# Fitting a nanobody to the terminase small subunit

A helical surface that mixes glutamates with hydrophobic side chains poses an awkward problem: covering the greasy patches pays, but stripping water from the neighbouring carboxylates costs energy. A nanobody faced that problem on the terminase small subunit. All structures here were computed, and each outcome reflected a model's rating of the interface, not a measurement.

Target sequence: MSDQKKISEPVTGVELEVIEELAEGNFAPSQIALSLRRDKRSFMHLWRDPKSAVRLAYERGRLEIEKTKVNQLITKIEGGSETAIQIHDKHTELQRFEDIKKTIFSFE

Starting nanobody: EVQLVESGGGLVQPGGSLRLSCAASGFNFGVLSMSWVRQAPGKGLEWIGRINVNGNTDYNPSLKSLVTISRDNSKNTLYLQMNSLRAEDTATYYCAKISRRANLYRLSREDLYYWGQGTTVTVSS

Co-folded model of the target and the binder:
Amino acid sequence: MSDQKKISEPVTGVELEVIEELAEGNFAPSQIALSLRRDKRSFMHLWRDPKSAVRLAYERGRLEIEKTKVNQLITKIEGGSETAIQIHDKHTELQRFEDIKKTIFSFE
Amino acid sequence: EVQLVESGGGLVQPGGSLRLSCAASGFNFGVLSMSWVRQAPGKGLEWIGRINVNGNTDYNPSLKSLVTISRDNSKNTLYLQMNSLRAEDTATYYCAKISRRANLYRLSREDLYYWGQGTTVTVSS
């Protein structure tokens, strides 16, 4: 039985939380690997796998910041802000384009 | 091993102030958002507040005027300053890493990735 590389240790739940938080803050995947003190090459292989827990945590973090922006804009729209209405309309348009891209590319 | 050790609890009079500390080891403290939670006798877990990696804080609205959370990443230490303490603040206080998906209104032990043994604060005359 051959030895397995230590650098392939499973990513912990706490590390997935850090990935989500840093992705929400717009940190690049390589910066996230550095923050976790993980081997960059191994981390990036996981991140490139669209079904990995690492990639899914990263995608959740990106979604959370978008949800926060939308909630804040909705609050300002309820207060009558014309600028917030314009920003929300643009965000809705961009989200529709992203949804179309996912359908065409089957990103899962 | 991951360890969180709370300290600074004790007996304090109503209206008094108390500063709790949490010494962290065994993980990279500077990249974790950290929380304080408490559990009064016979009660469930109550979220007090959180401090993120950038130093921004978010508090339980019912406690916001009474508490301040801070961190010193160079000492791997989390702090909770409590003022104007009341009898209902009697509880065991824990520093913790809580899941980002936790319902802060209905915390359970499954929501805590790391937590310490706690430090007991008793507020009485």

Numbering is sequential along each chain and follows no antibody scheme. Each mutant was made from the incumbent, the best design so far. Initially that was the starting nanobody, which the model could not place on the target with confidence.

## 1. Y113V and Y114F

Assessed for binding, the Y113V/Y114F mutant was predicted to hold the target less strongly than the incumbent. The end of CDR3 lost an aromatic ring and both hydroxyls, but neither design had a reliable pose to show which loss mattered.

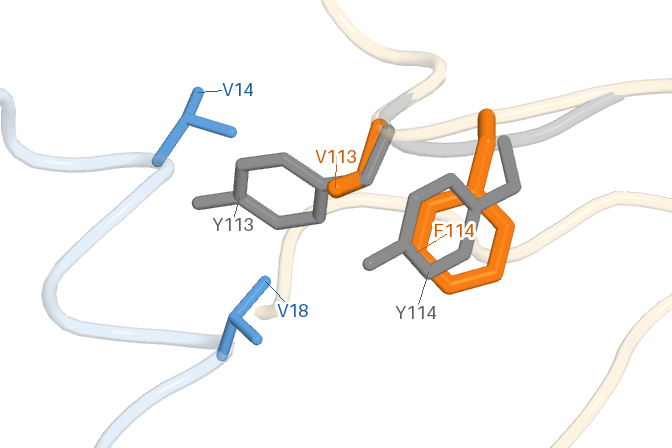
Y113V and Y114F near target V14 and V18, the old binder laid onto the new pose, with old side chains gray, new ones orange and target residues blue. Dashes in these pictures mark polar contacts in a single prediction; a bond that most other predictions lack is treated as absent in the text.

## 2. N28T and R101D

Set against the incumbent, N28T with R101D gave a weaker predicted binder. CDR1 traded an amide for a branched alcohol, and a CDR3 charge was reversed. An added carboxylate might have suited this glutamate-rich target poorly, although the replacements were not separated.

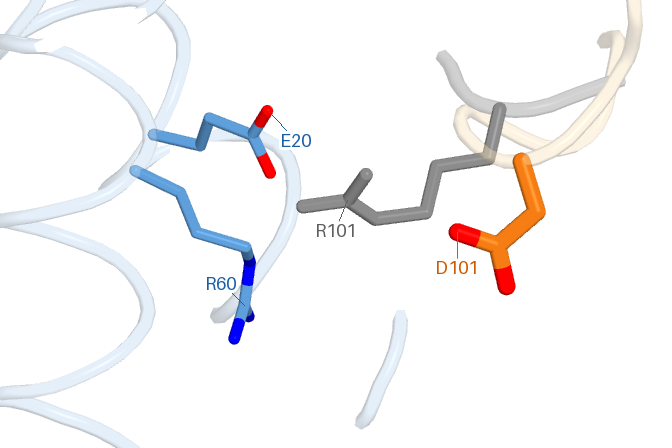
R101D with target E20 and R60.

## 3. S33D

The model suggested that S33D left affinity lower than before. A small, neutral hydroxyl in CDR1 became a negative charge. Repulsion from target glutamates was a reasonable inference, though the docking was too uncertain to confirm it.

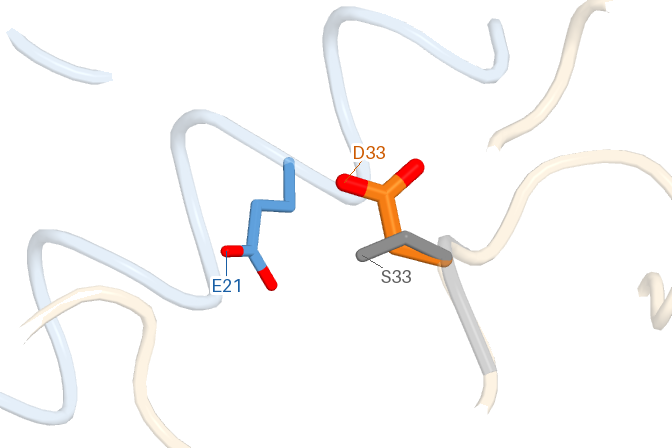
S33D with target E21, the old binder laid onto the new pose.

## 4. S99R and Y114M

Together, S99R and Y114M kept computed affinity about where it was, and the incumbent stayed. CDR3 gained a long cation and exchanged a ring for a flexible thioether. Without dependable contacts, small effects could not be told from opposing ones.

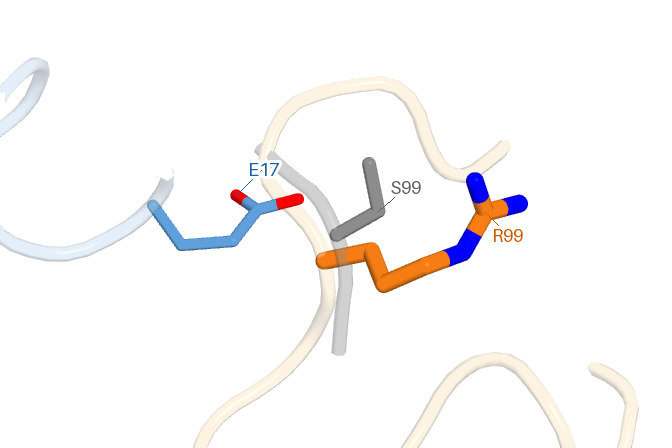
S99R with target E17.

## 5. S99F

Against the incumbent, S99F was predicted to make a poorer binder. Phenylalanine removed a hydroxyl from CDR3 and demanded much more room. Either could have hurt, and the unsettled pose did not distinguish them.

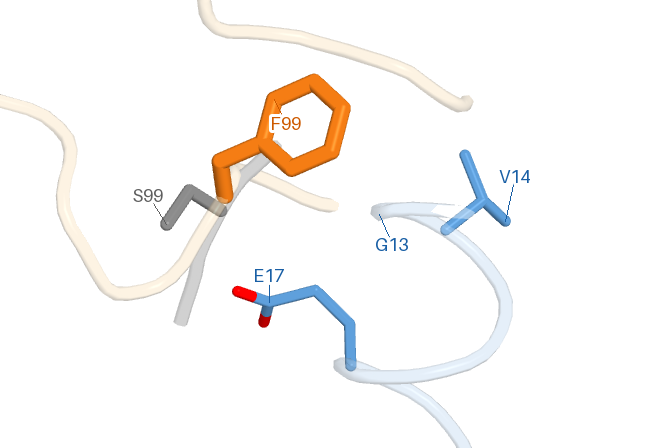
S99F with target G13, V14 and E17.

## 6. R100H and R101Q

R100H with R101Q appeared detrimental to modelled binding. Adjacent CDR3 arginines became shorter, largely neutral residues. No contacts could be trusted, but the loop may have lost some attraction to the target's acids.

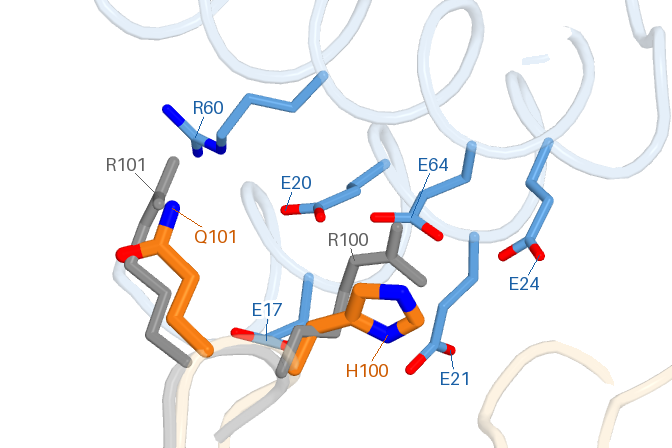
R100H and R101Q with target E17, E20, E21 and E24, the old binder laid onto the new pose.

## 7. R101W

The R101W mutant bound less strongly than the incumbent in the prediction. Made alone, this replacement indicated that the CDR3 position preferred a flexible cation to a bulky indole, though no reliable geometry showed why.

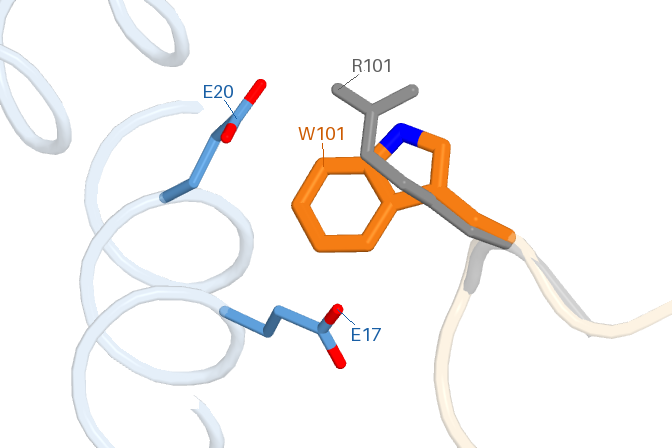
R101W with target E17 and E20, the old binder laid onto the new pose.

## 8. N28T and R100A

The N28T/R100A mutant, compared with the incumbent, was a weaker binder in the model. Alanine stripped a CDR3 position of charge and reach. The pose remained doubtful, however, and the CDR1 threonine could have shared the blame.

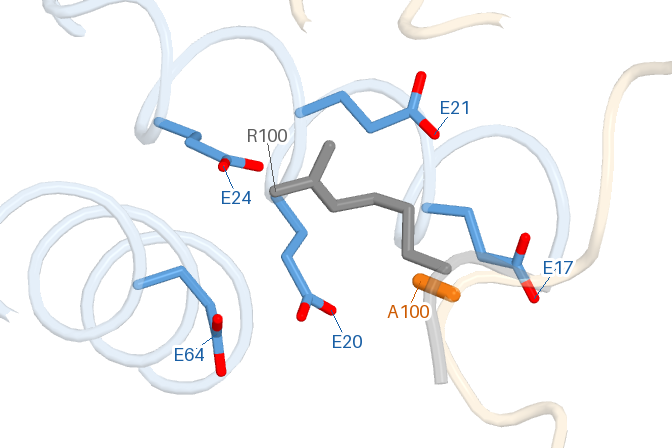
R100A with target E17, E20, E21 and E24.

## 9. R100L and R101F

The calculation suggested that R100L with R101F left affinity lower. Both CDR3 side chains stayed large but turned hydrophobic, and the nanobody still found no definite placement. Bulk apparently did not substitute for the arginines' polar ends.

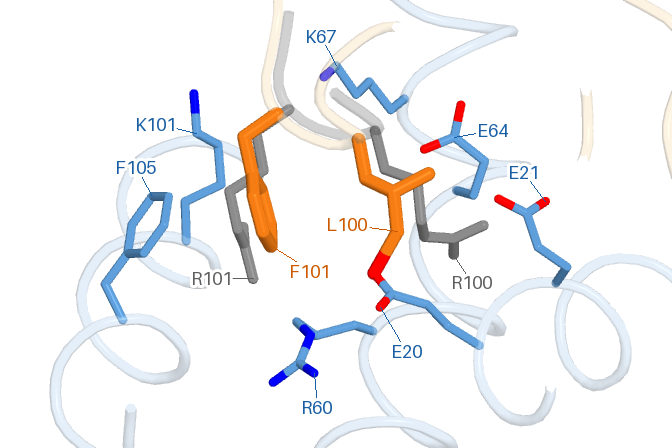
R100L and R101F with target E20, E21, R60 and E64, the old binder laid onto the new pose.

## 10. R100T

On its own, R100T lowered predicted affinity. This isolated the CDR3 position, suggesting that a short hydroxyl side chain could not match arginine's length or charge, although no firm contacts supported that reading.

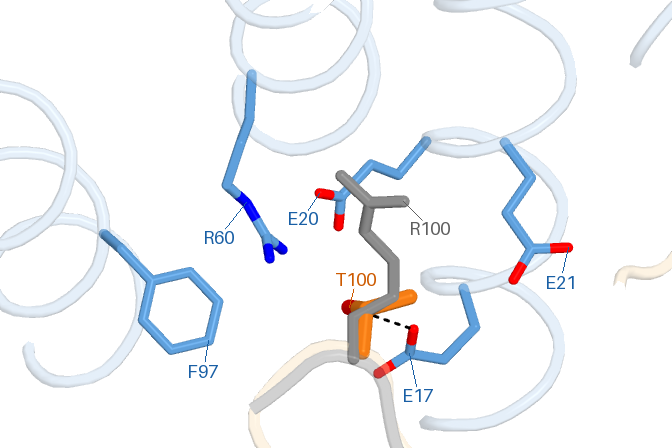
R100T with target E17, E20 and E21, the old binder laid onto the new pose.

## 11. R101Y and L104P

R101Y with L104P was predicted to leave binding essentially unchanged, so neither was kept. Here CDR3 gave up R101 without an evident penalty. Tyrosine may have been tolerated, or proline may have compensated by restricting the loop; the uncertain structures left this open.

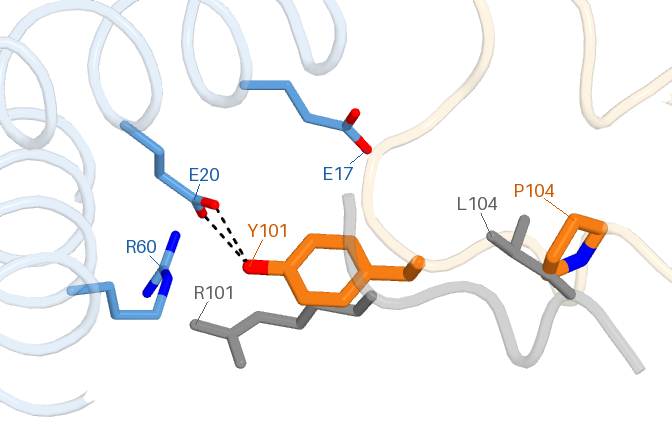
R101Y and L104P with target E17, E20 and R60.

## 12. I98R

I98R appeared harmful to computed binding, leaving the starting nanobody as incumbent. Extra positive charge was evidently not enough. Isoleucine near the base of CDR3 may have supported the loop's shape, though there was no trustworthy complex to check.

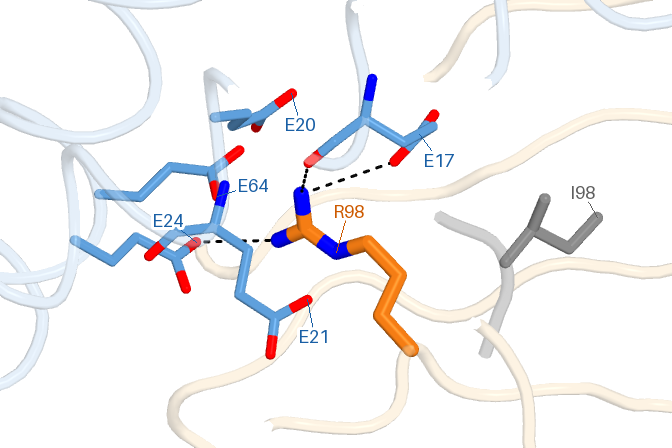
I98R with target E17, E20, E21 and E24, the old binder laid onto the new pose.

## 13. L32Y

The L32Y mutant was predicted to bind more strongly than the incumbent, and took its place. With leucine at this CDR1 position the pose had been uncertain; with tyrosine it became well defined, the new side chain resting against target V18. The broad ring plausibly covered that hydrophobic spot better and helped anchor the nanobody.

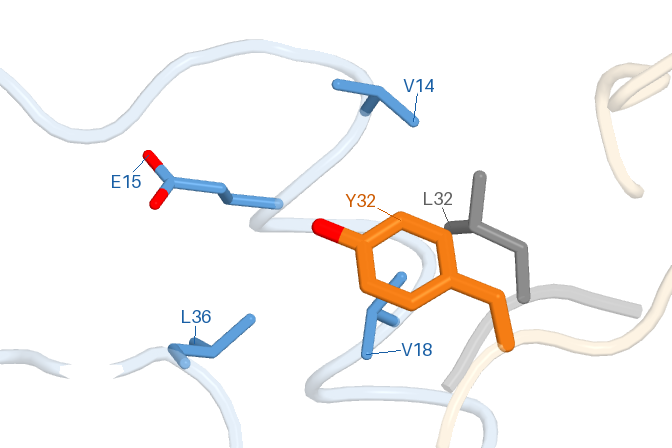
L32Y with target V14, E15, V18 and L36.

## 14. S99R and Y114D

Set against the new incumbent, S99R with Y114D gave a far weaker predicted binder. In CDR3, S99 had hydrogen-bonded to target E17 and Y114 had lain against target V14; the mutant lost its defined pose. Aspartate was a poor partner for valine, and arginine may have crowded E17. S99R had been in a neutral pair earlier, but before there was a clear interface to disrupt, so neither replacement could be singled out.

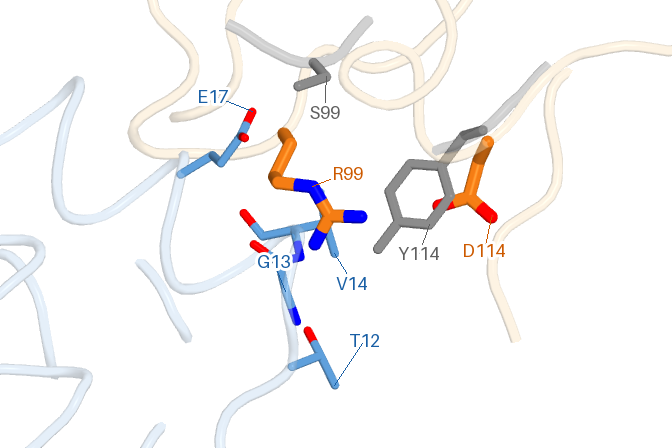
S99R and Y114D with target G13, V14 and E17, the mutant laid onto the earlier design's pose.

## 15. R100F and Y114G

The model suggested that R100F with Y114G left affinity far lower, and it could no longer dock the nanobody convincingly. R100 had formed salt bridges with target E20 and E24, lain along E17, E20 and E21, and hydrogen-bonded to E17 through its backbone. Phenylalanine could not pair with those acids, while glycine left no side chain to cover target V14. Either CDR3 loss could have contributed.

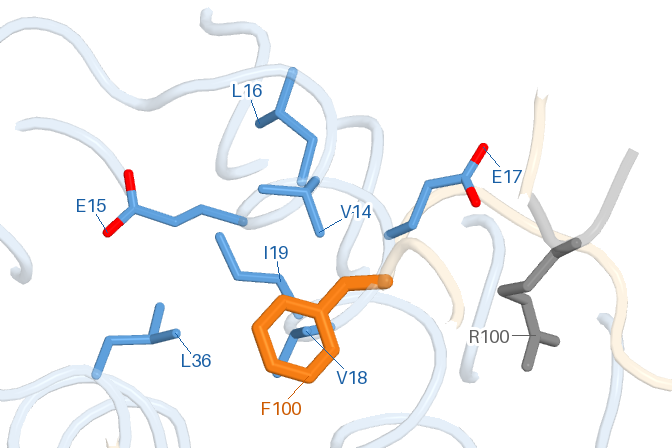
R100F with target V14, E17 and V18, the mutant laid onto the earlier design's pose.

## 16. G30S and N52R

Together, G30S and N52R raised predicted affinity, and both were carried forward with Y32. Position 30 in CDR1 made no persistent target contact before or after. In CDR2, N52 had made none either, whereas R52 just grazed target E21. Electrostatic attraction or a less flexible CDR1 might have helped, but so slight a contact did not explain the gain.

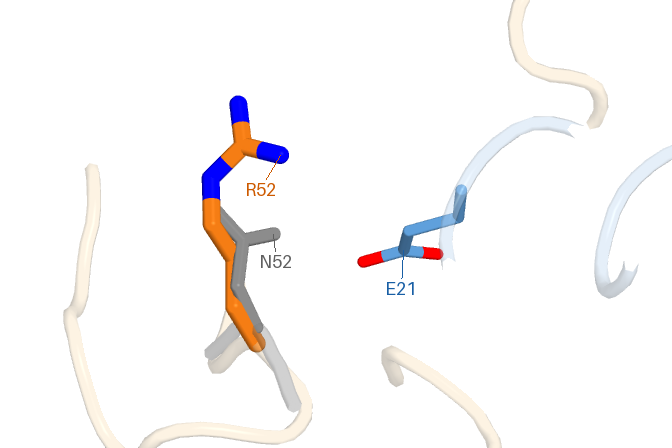
N52R with target E21.

## 17. N28D and I98D

Against that incumbent, N28D with I98D was predicted to make a much poorer binder, with no settled pose. N28 in CDR1 had hydrogen-bonded to the backbone of target S35 and leaned on R37. Aspartate, though complementary to that arginine, lacked the amide's donor. I98 in CDR3 had only brushed target E17, but a carboxylate there could have repelled it or unsettled the loop.

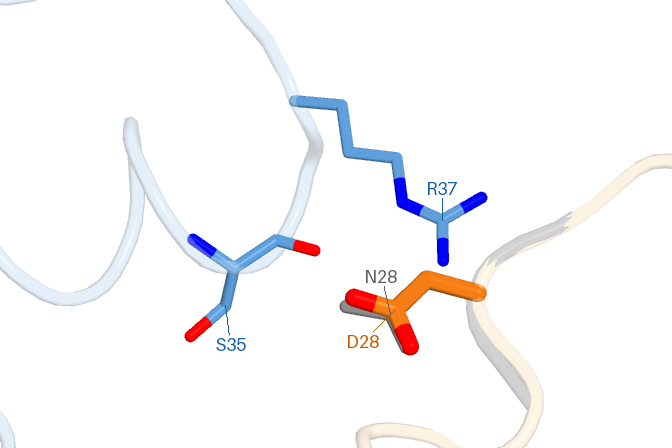
N28D with target S35 and R37, the mutant laid onto the earlier design's pose.

## 18. V53Y and E110S

V53Y with E110S appeared beneficial to modelled binding, and both were kept. In CDR2, valine had scarcely reached target E21 and L22, while tyrosine packed against both and extended to F27. Position 110 in CDR3 had no lasting target contact in either form, though removing its negative charge might have eased repulsion. Fuller packing was a plausible cause, but was not isolated. The gain came despite the loss of a salt bridge between binder K97 and target E21.

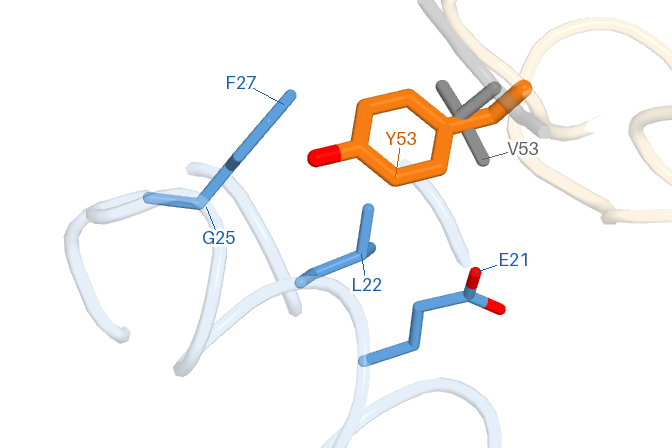
V53Y with target E21, L22, G25 and F27.

## What this target wanted

The best design carried G30S, L32Y, N52R, V53Y and E110S. It was predicted to bind far better than the starting nanobody, through a confidently modelled interface.

Final sequence: EVQLVESGGGLVQPGGSLRLSCAASGFNFSVYSMSWVRQAPGKGLEWIGRIRYNGNTDYNPSLKSLVTISRDNSKNTLYLQMNSLRAEDTATYYCAKISRRANLYRLSRSDLYYWGQGTTVTVSS

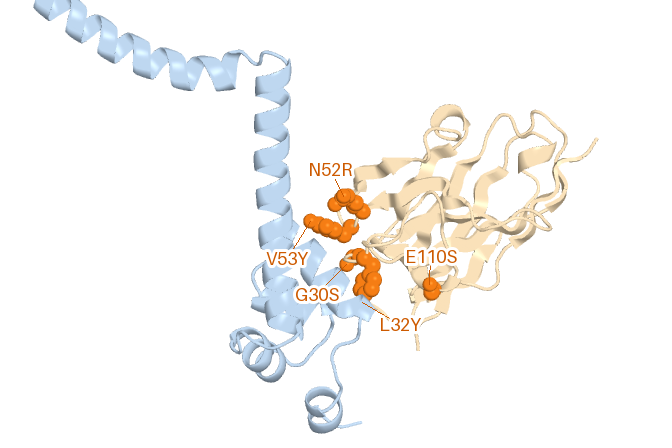
The whole final complex, with the target pale blue, the binder pale orange and side chains that differ from the start as orange spheres.

The predictions favored aromatic cover for the target's hydrophobic patches. Binder Y32, the only replacement shown to help by itself, sat on V18, and Y53 on L22 and F27. Binder Y113, Y114 and K97 gathered around target V14, while V31 met target L22 and S35.

For the glutamates, they favored long cations and well-placed hydroxyls. Binder R100 paired with E20 and E24, R52 with E21, and R101 with E17 and E20, although R101 also lay near the like charge of target R60. Binder S33 hydrogen-bonded to E21, S99 and Y113 to E17, and N28 to the backbone of S35.

The predictions argued against removing R100, putting phenylalanine at binder position 99, shrinking Y114 to aspartate or glycine, or charging position 98. Every mutant that introduced an aspartate also fared worse, though only S33D was tested alone. The favored binder matched the surface locally, with rings over the hydrophobic side chains and donors or positive charges within reach of the acids.